The target is a putative lipoprotein from Rhodobacterales.

Target sequence: MISPSPRAATLLALLLAACAPGDDGAGRIAPFADRLEIARDPEGRCLGRTISPALIETVTEQVIVAPAEIGPDGAQLRPATFRTVTEQRIVRERRETEFEAICPEALTVEFVTNLQRALQARGALTGPADAAYDTRTQAAVQAFQSEIGGPDSPVLARTTAVRLGLVALRQSEIDILDETAR

Starting minibinder sequence: ETFEEFLEKKLEEFLEKIDPDDFTYDSAMNYLLSHYEELLEFLKENGGDVDFDEENGAIIMKKKQLDEFYDDFEAVFERMRRRRGLRRRRRRRQ

Structure prediction before any mutation:
Amino acid sequence: MISPSPRAATLLALLLAACAPGDDGAGRIAPFADRLEIARDPEGRCLGRTISPALIETVTEQVIVAPAEIGPDGAQLRPATFRTVTEQRIVRERRETEFEAICPEALTVEFVTNLQRALQARGALTGPADAAYDTRTQAAVQAFQSEIGGPDSPVLARTTAVRLGLVALRQSEIDILDETAR
Amino acid sequence: ETFEEFLEKKLEEFLEKIDPDDFTYDSAMNYLLSHYEELLEFLKENGGDVDFDEENGAIIMKKKQLDEFYDDFEAVFERMRRRRGLRRRRRRRQ
């Protein structure tokens, strides 16, 4: 025996509550933006990381397992046998460098569309500005940032966003520019 | 394009973006390796026997190839550092 009428209002209320999380008037988060690896420091700044990979050398050696057998006349009765051994050695350690990144909550559909359009205008992105921070867009961000001396990362750096005109300079940054312009 | 030409191009990009006093062997190597995807693409296209351990973030080469990598890097870095040092000395004297 199933009573359908009172649960419809409850489901509507639950749907409204589910539509509200994390919206501080910023709008809907772009597809795939929540999959980016962005950390936070204790002050709440968003951080991306670049990796300088380790360099590992390999060395292959033959190791004698059994020596040659020499007969009483000096004749070789049996050749030496060998085993191949491969060793690895770290020549340079892996390093990580942090950079200030655009926070995930700022990666809205509108923001990512504008990012994609800015990259298209510079010839850095092919395909539509579809608001998805997908593999294509990640690769374009990484390539563009690397080309202009930013981090080699699919995570959008704040400095890159400023360069693209997507984010305003902070007041402290404006004050520095006014001092150097004098 | 030779590997030395590739390296010179990458390190010139780096020099254009930093304070000249920050151009050191370590900072230049770190810049090159932080752009490892370009490096790996170049090495693979030019017959290099290189592996990449994506899980641990490591470039793996046989010792001979890694020694050649370092020799080429050092030659390019020292050439560019000497060029930079000569330009700095001229400016101070003027």

All structures and binding outcomes described here were predicted by computation, and none was measured in an assay.

The first variant, I59S/M61S, altered the binder's second strand. I59 lay against target P53 and L55 and made backbone hydrogen bonds with A54 and I56, while M61 continued that pairing with target I56 and T58. The change was computed to be strongly unfavorable, and the starting design remained the reference, the best design so far. No reliable binding pose emerged. Serine can make the same backbone bonds, so lost hydrophobic bulk or a less stable strand was the likelier cause, though neither edit could be blamed individually.

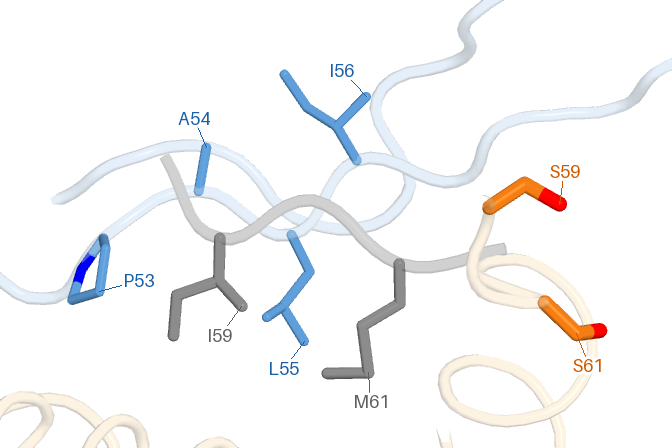
I59S/M61S laid onto the earlier design's pose near target P53, A54, L55 and I56, with old side chains gray, new ones orange and target residues blue. In every panel, a dashed line is a polar contact in that particular model; some don't hold up in repeat predictions, and the text doesn't count them.

E16N removed a negative charge from the binder's first helix, where E16 had no consistent contact with the target. This was computed to be neutral and was not kept. The asparagine found no partner either, which suggested that the side chain mattered little in this design.

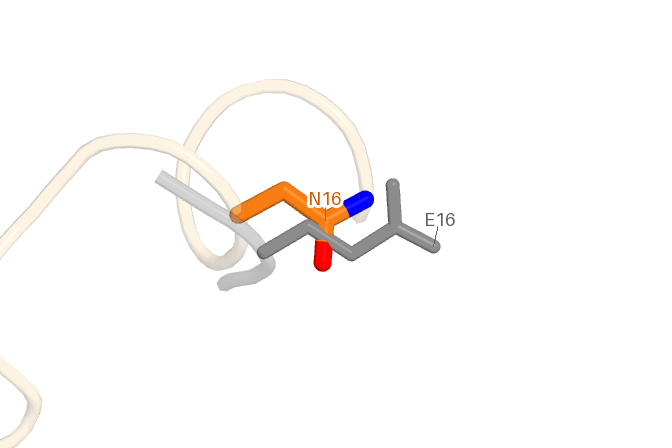
E16N, with no target residue close enough to be drawn.

In the binder's fourth helix, Y70V shrank a tyrosine that rested on target L55 and V91. Predicted binding was essentially unchanged, and the reference stood. Valine made no lasting target contact. Binder L33 also lost touch with target R92, while binder D26 gained a backbone hydrogen bond to it. The ring's hydrophobic contact appeared dispensable.

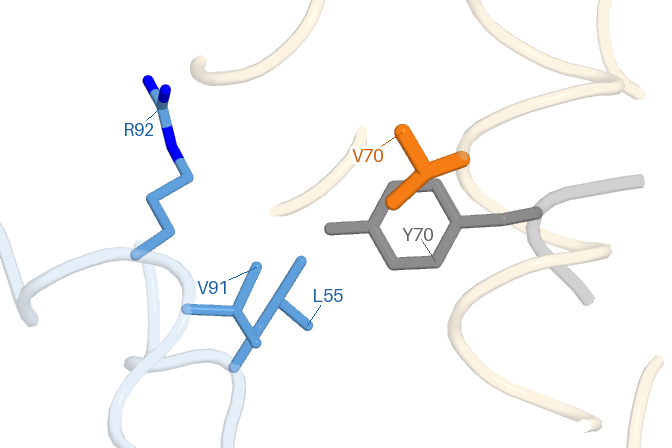
Y70V beside target L55, V91 and R92.

I59P returned to the strand isoleucine that covered target P53 and L55 and paired with the backbone of A54 and I56. This single edit was computed to be highly unfavorable and was discarded. The variant could not be placed on the target with confidence. Proline lacks an amide hydrogen and restricts the backbone, so it probably disrupted the pairing between the chains, besides removing the isoleucine's hydrophobic contact.

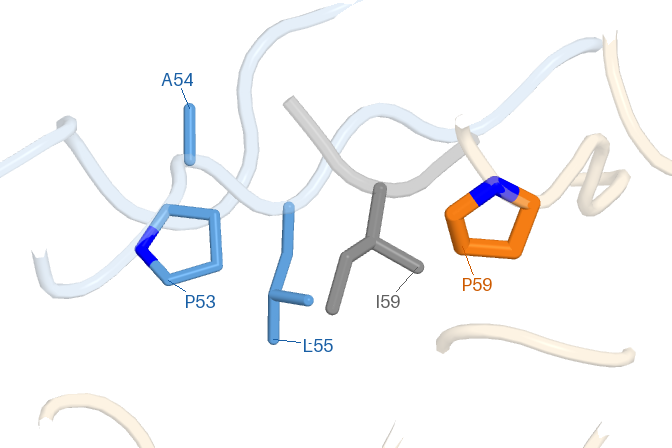
I59P laid onto the earlier design's pose, with target P53, A54 and L55.

L33I/L66P changed two binder leucines. L33, in the second helix, touched target S52, L55 and R92, and L66, in the fourth, touched target L55, E57 and V91. The pair was computed to be very unfavorable, leaving the reference as it was. No dependable pose was found. A helix broken by proline was a plausible cause, but the beta-branched isoleucine might also have fitted poorly, and neither edit was tried alone.

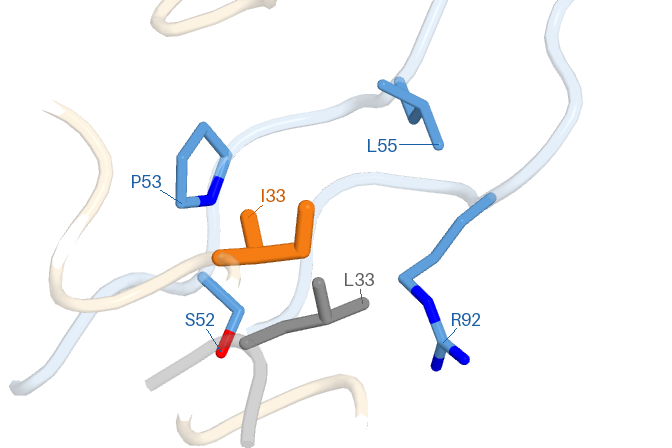
L33I among target S52, P53, L55 and R92.

K17I/E38K came next. K17, in the binder's first helix, leaned on target I148 and G149, and E38, in the third, only grazed target S146. Together the edits were computed to be favorable, and this variant became the reference. I17 retained the contact with G149, while K38 formed a hydrogen bond to S146. Either that bond or the replacement of a charged side chain with a hydrophobic one at position 17 could have helped.

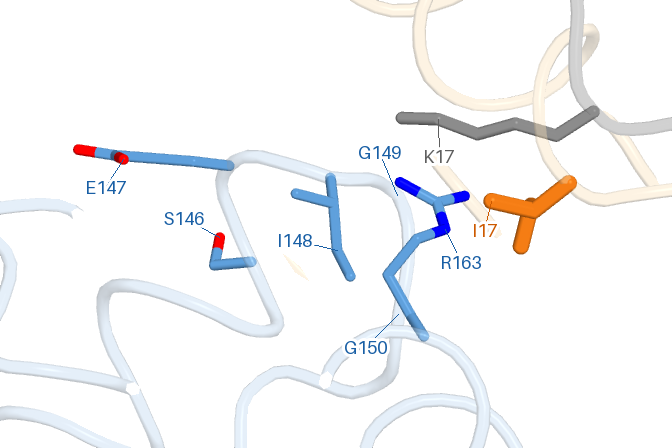
K17I near target S146, E147, I148, G149, G150 and R163.

H35Y/K62H edited a binder loop and the second strand. H35 sat against target S146 and D152 and hydrogen-bonded to the backbone of G150, whereas K62 merely brushed target T58. The result was computed to be unfavorable, so neither edit was retained. Y35 preserved the histidine's contacts and added a bond to the backbone of target G149, and H62 lay loosely by target T58 and T60. However, binder M61 lost its backbone bond to T58. Frayed strand pairing may have outweighed the added bond, although the responsible edit was uncertain.

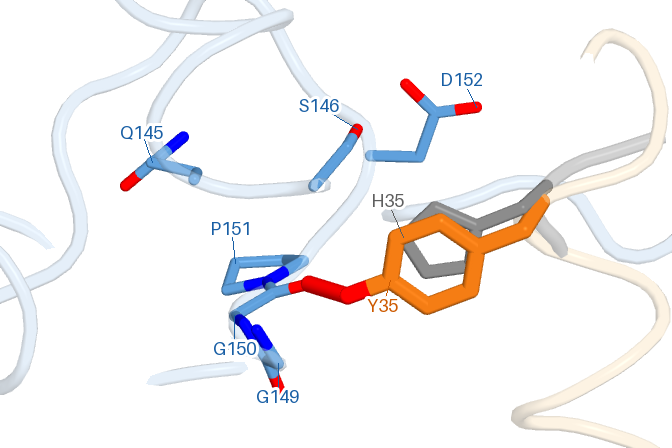
H35Y with target Q145, S146, G149, G150, P151 and D152.

E13H replaced a glutamate in the binder's first helix that made only glancing contact with target S146 through G149. The edit was computed to be favorable and joined the reference. H13 settled against target E147 and hydrogen-bonded to its backbone. Those contacts may have contributed, as may the removal of a negative charge near an acidic target residue.

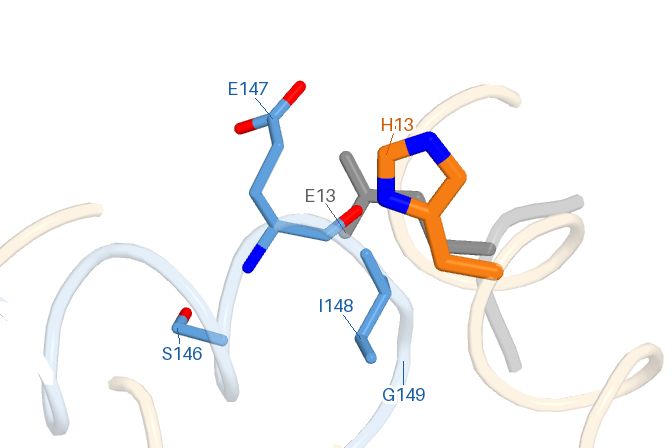
E13H next to target S146, E147, I148 and G149.

With I17Y, a larger side chain took the place of the binder isoleucine that touched target G149. This was computed to be favorable, and the tyrosine was carried forward. Y17 spread across target I148, G149, G150, P151 and T159 and hydrogen-bonded to T160, including its backbone. Glycines leave the main chain exposed, which probably let a flat ring lie close while its hydroxyl reached a polar partner. The gain came even though binder D26 lost a salt bridge with target R92 and binder N30 lost a hydrogen bond to target T97.

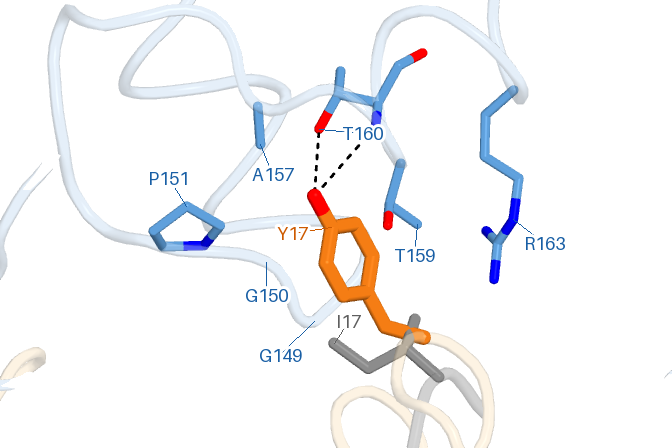
I17Y by target G149, G150, P151, A157, T159, T160 and R163.

E16Y/L33E was made on this new reference, in which binder E16 had a backbone hydrogen bond to target R163 and binder L33 contacted target S52 and L55. The combination was computed to be strongly unfavorable and was dropped. Y16 had no persistent contact, and E33 traded the leucine's partners for a salt bridge with target R92. Some contacts appeared elsewhere, but binder Y17, D26 and M29 lost theirs with target P151, R95 and R92, respectively. A charge beside hydrophobic L55 may have been costly, but a penalty from the tyrosine could not be excluded.

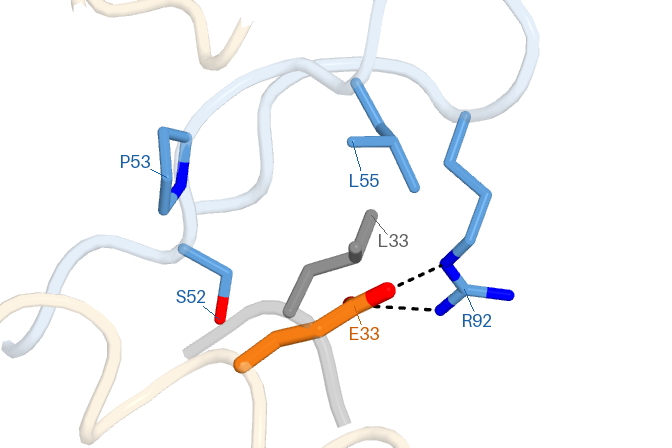
L33E with target S52, P53, L55 and R92.

M29L exchanged one hydrophobic residue for another in the binder's second helix, where methionine lay along target R92. The swap was computed to make no appreciable difference and was not adopted. Leucine held the same contact, although binder D26 lost its salt bridge with target R95. Either side chain seemed able to cover the arginine's aliphatic stem.

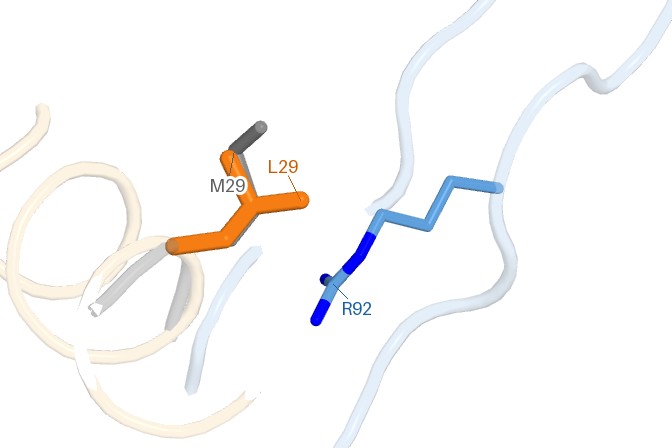
M29L alongside target R92.

K62E reversed the charge of the binder strand residue that skimmed target T58. The computed effect was negligible, so the lysine stayed. E62 made only faint contact with target T58, V59 and T60, and neighboring binder K63 gained a salt bridge with target E57. Position 62 was probably too peripheral for its charge to matter much.

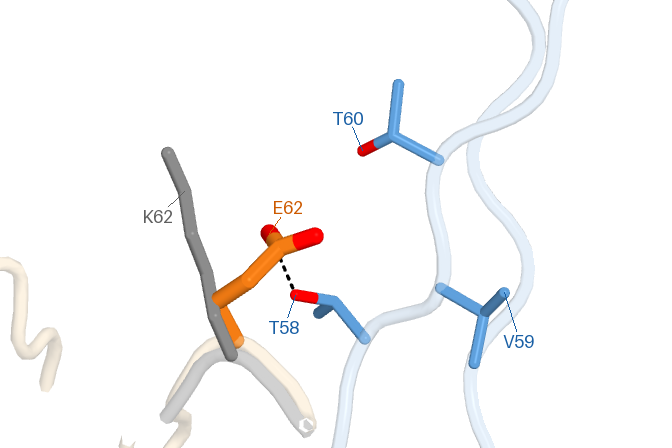
K62E near target T58, V59 and T60.

H13A trimmed the binder histidine, which in the current reference only lightly touched target E147, I148 and G149. This too was computed to be neutral, and H13 was retained. Alanine brushed the same residues. The imidazole thus seemed unnecessary once Y17 was present, and the earlier gain may have owed more to losing the glutamate than to acquiring histidine.

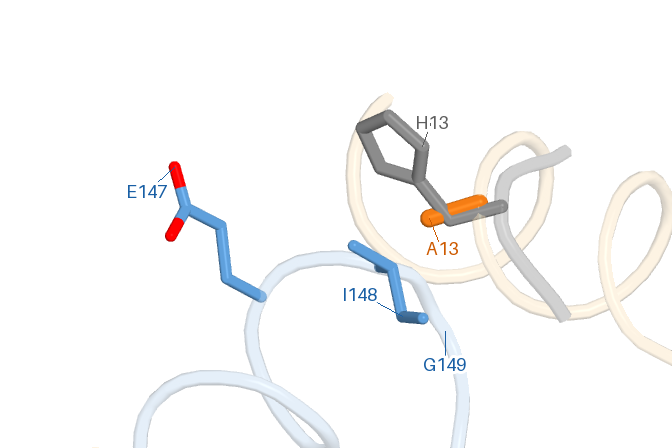
H13A beside target E147, I148 and G149.

I60F enlarged a side chain on the binder's second strand that rested against target I56. Predicted binding stayed about level, and the edit was set aside. The ring reached target T58 and Q88 as well as I56, and binder F69 gained contact with target L55. Meanwhile, binder A58 lost contact with target A54, and binder K63 lost its backbone bond to target T58 and its contact with V59. These gains and losses may have cancelled.

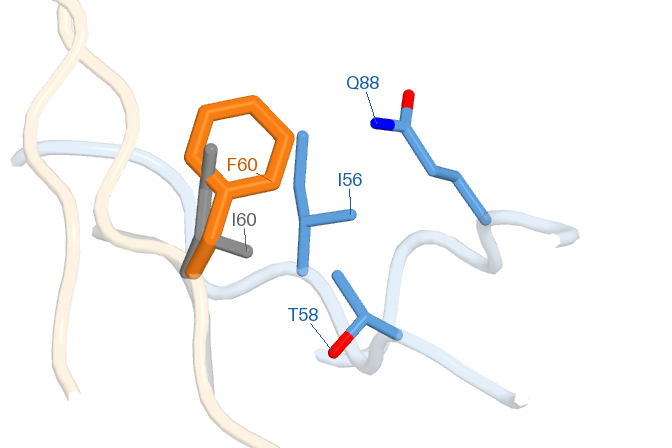
I60F with target I56, T58 and Q88.

Y36D/K63R altered the binder's third and fourth helices. Y36 touched target P53, while K63 lay against target E57 and V59 and made a backbone hydrogen bond with T58. The pair was computed to be neither favorable nor unfavorable, and the reference was kept. D36 still contacted P53. R63 preserved the backbone bond and formed a salt bridge with E57 but left V59, and binder D67 no longer sat close to the like-charged E57. The better charge pairing brought no net benefit, perhaps because hydrophobic contact was given up.

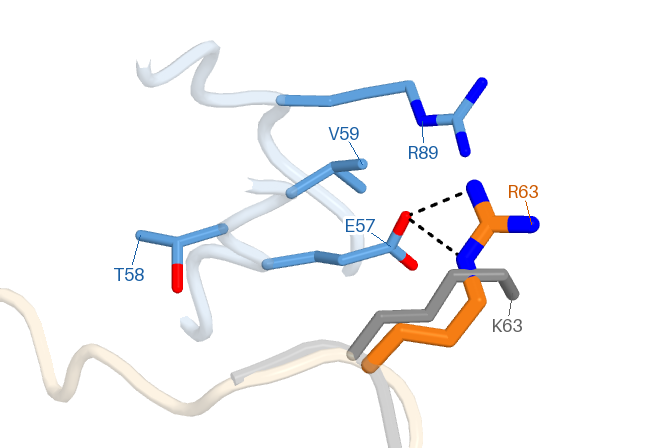
K63R near target E57, T58, V59 and R89.

Y70G/R91Q removed the binder ring that covered target L55 and V91 and replaced an arginine in the binder's tail that touched target R182. The variant was computed to be about equal to the reference and was not taken forward. G70 had no stable contact, and Q91 only grazed target T180 and R182. Binder D26 and K63 gained salt bridges with target R92 and E57, respectively, and binder D67 ceased to crowd E57. These shifts may have compensated, but as with Y70V, the tyrosine appeared inessential.

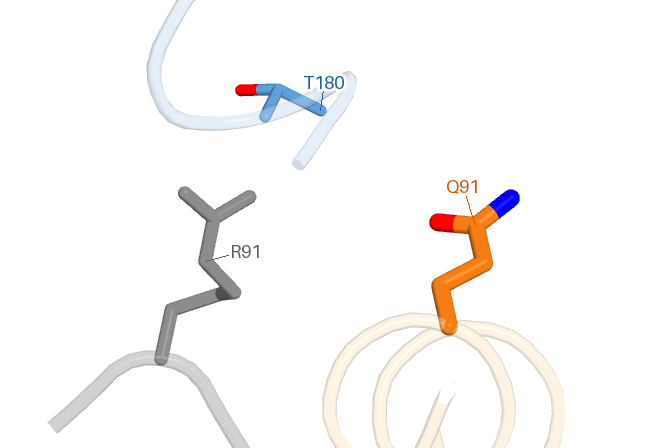
R91Q near target T180, with the old binder laid onto the new pose.

L33H put a polar ring in place of the binder leucine that contacted target S52 and L55. It was computed to be neutral, and the leucine stayed. H33 lay against target R92 instead, binder M61 picked up L55, and other contacts shifted, including the loss of binder G57's backbone bond with target A54. Leaving S52 and L55 was therefore tolerable, suggesting that the E16Y/L33E penalty arose from the glutamate's charge, the tyrosine, or both.

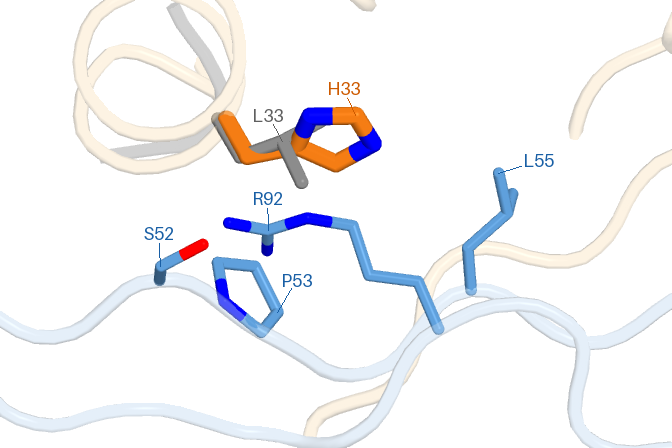
L33H among target S52, P53, L55 and R92.

The best design overall carried E13H, K17Y (by way of isoleucine) and E38K. It was computed to be far more favorable than the starting design, with a confidently predicted interface.

Final sequence: ETFEEFLEKKLEHFLEYIDPDDFTYDSAMNYLLSHYEKLLEFLKENGGDVDFDEENGAIIMKKKQLDEFYDDFEAVFERMRRRRGLRRRRRRRQ

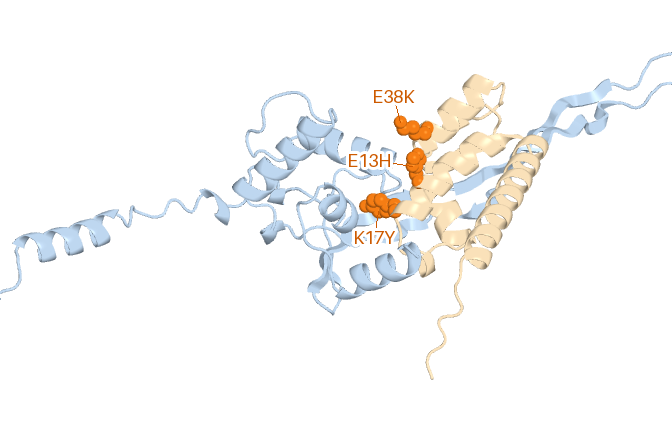
The final complex, with the target pale blue, the binder pale orange and side chains that differ from the start as orange spheres.

Taken together, the predictions favored a binder that paired its backbone, through G57, I59, M61 and K63, with target A54, I56 and T58. Hydrophobic I59 covered target P53 and L55, with binder L33 and L66 also meeting L55. At the target's I148 to P151 stretch, they favored tyrosine at binder position 17, offering a flat ring and hydrogen bonding to target T160. Binder H35 seemed best left in place beside target S146 and D152, and position 13 did better with histidine or alanine than with glutamate. K38 was supported only as part of a pair.

Binder positions 29, 60, 62 and 70 tolerated the single edits tried there, and extra salt bridges with target E57 or R92 brought no predicted gain. The clearest thing to avoid was proline in the pairing strand. On the less certain evidence of paired edits, the predictions also argued against serines at binder positions 59 and 61, proline at 66 and a negative charge at 33.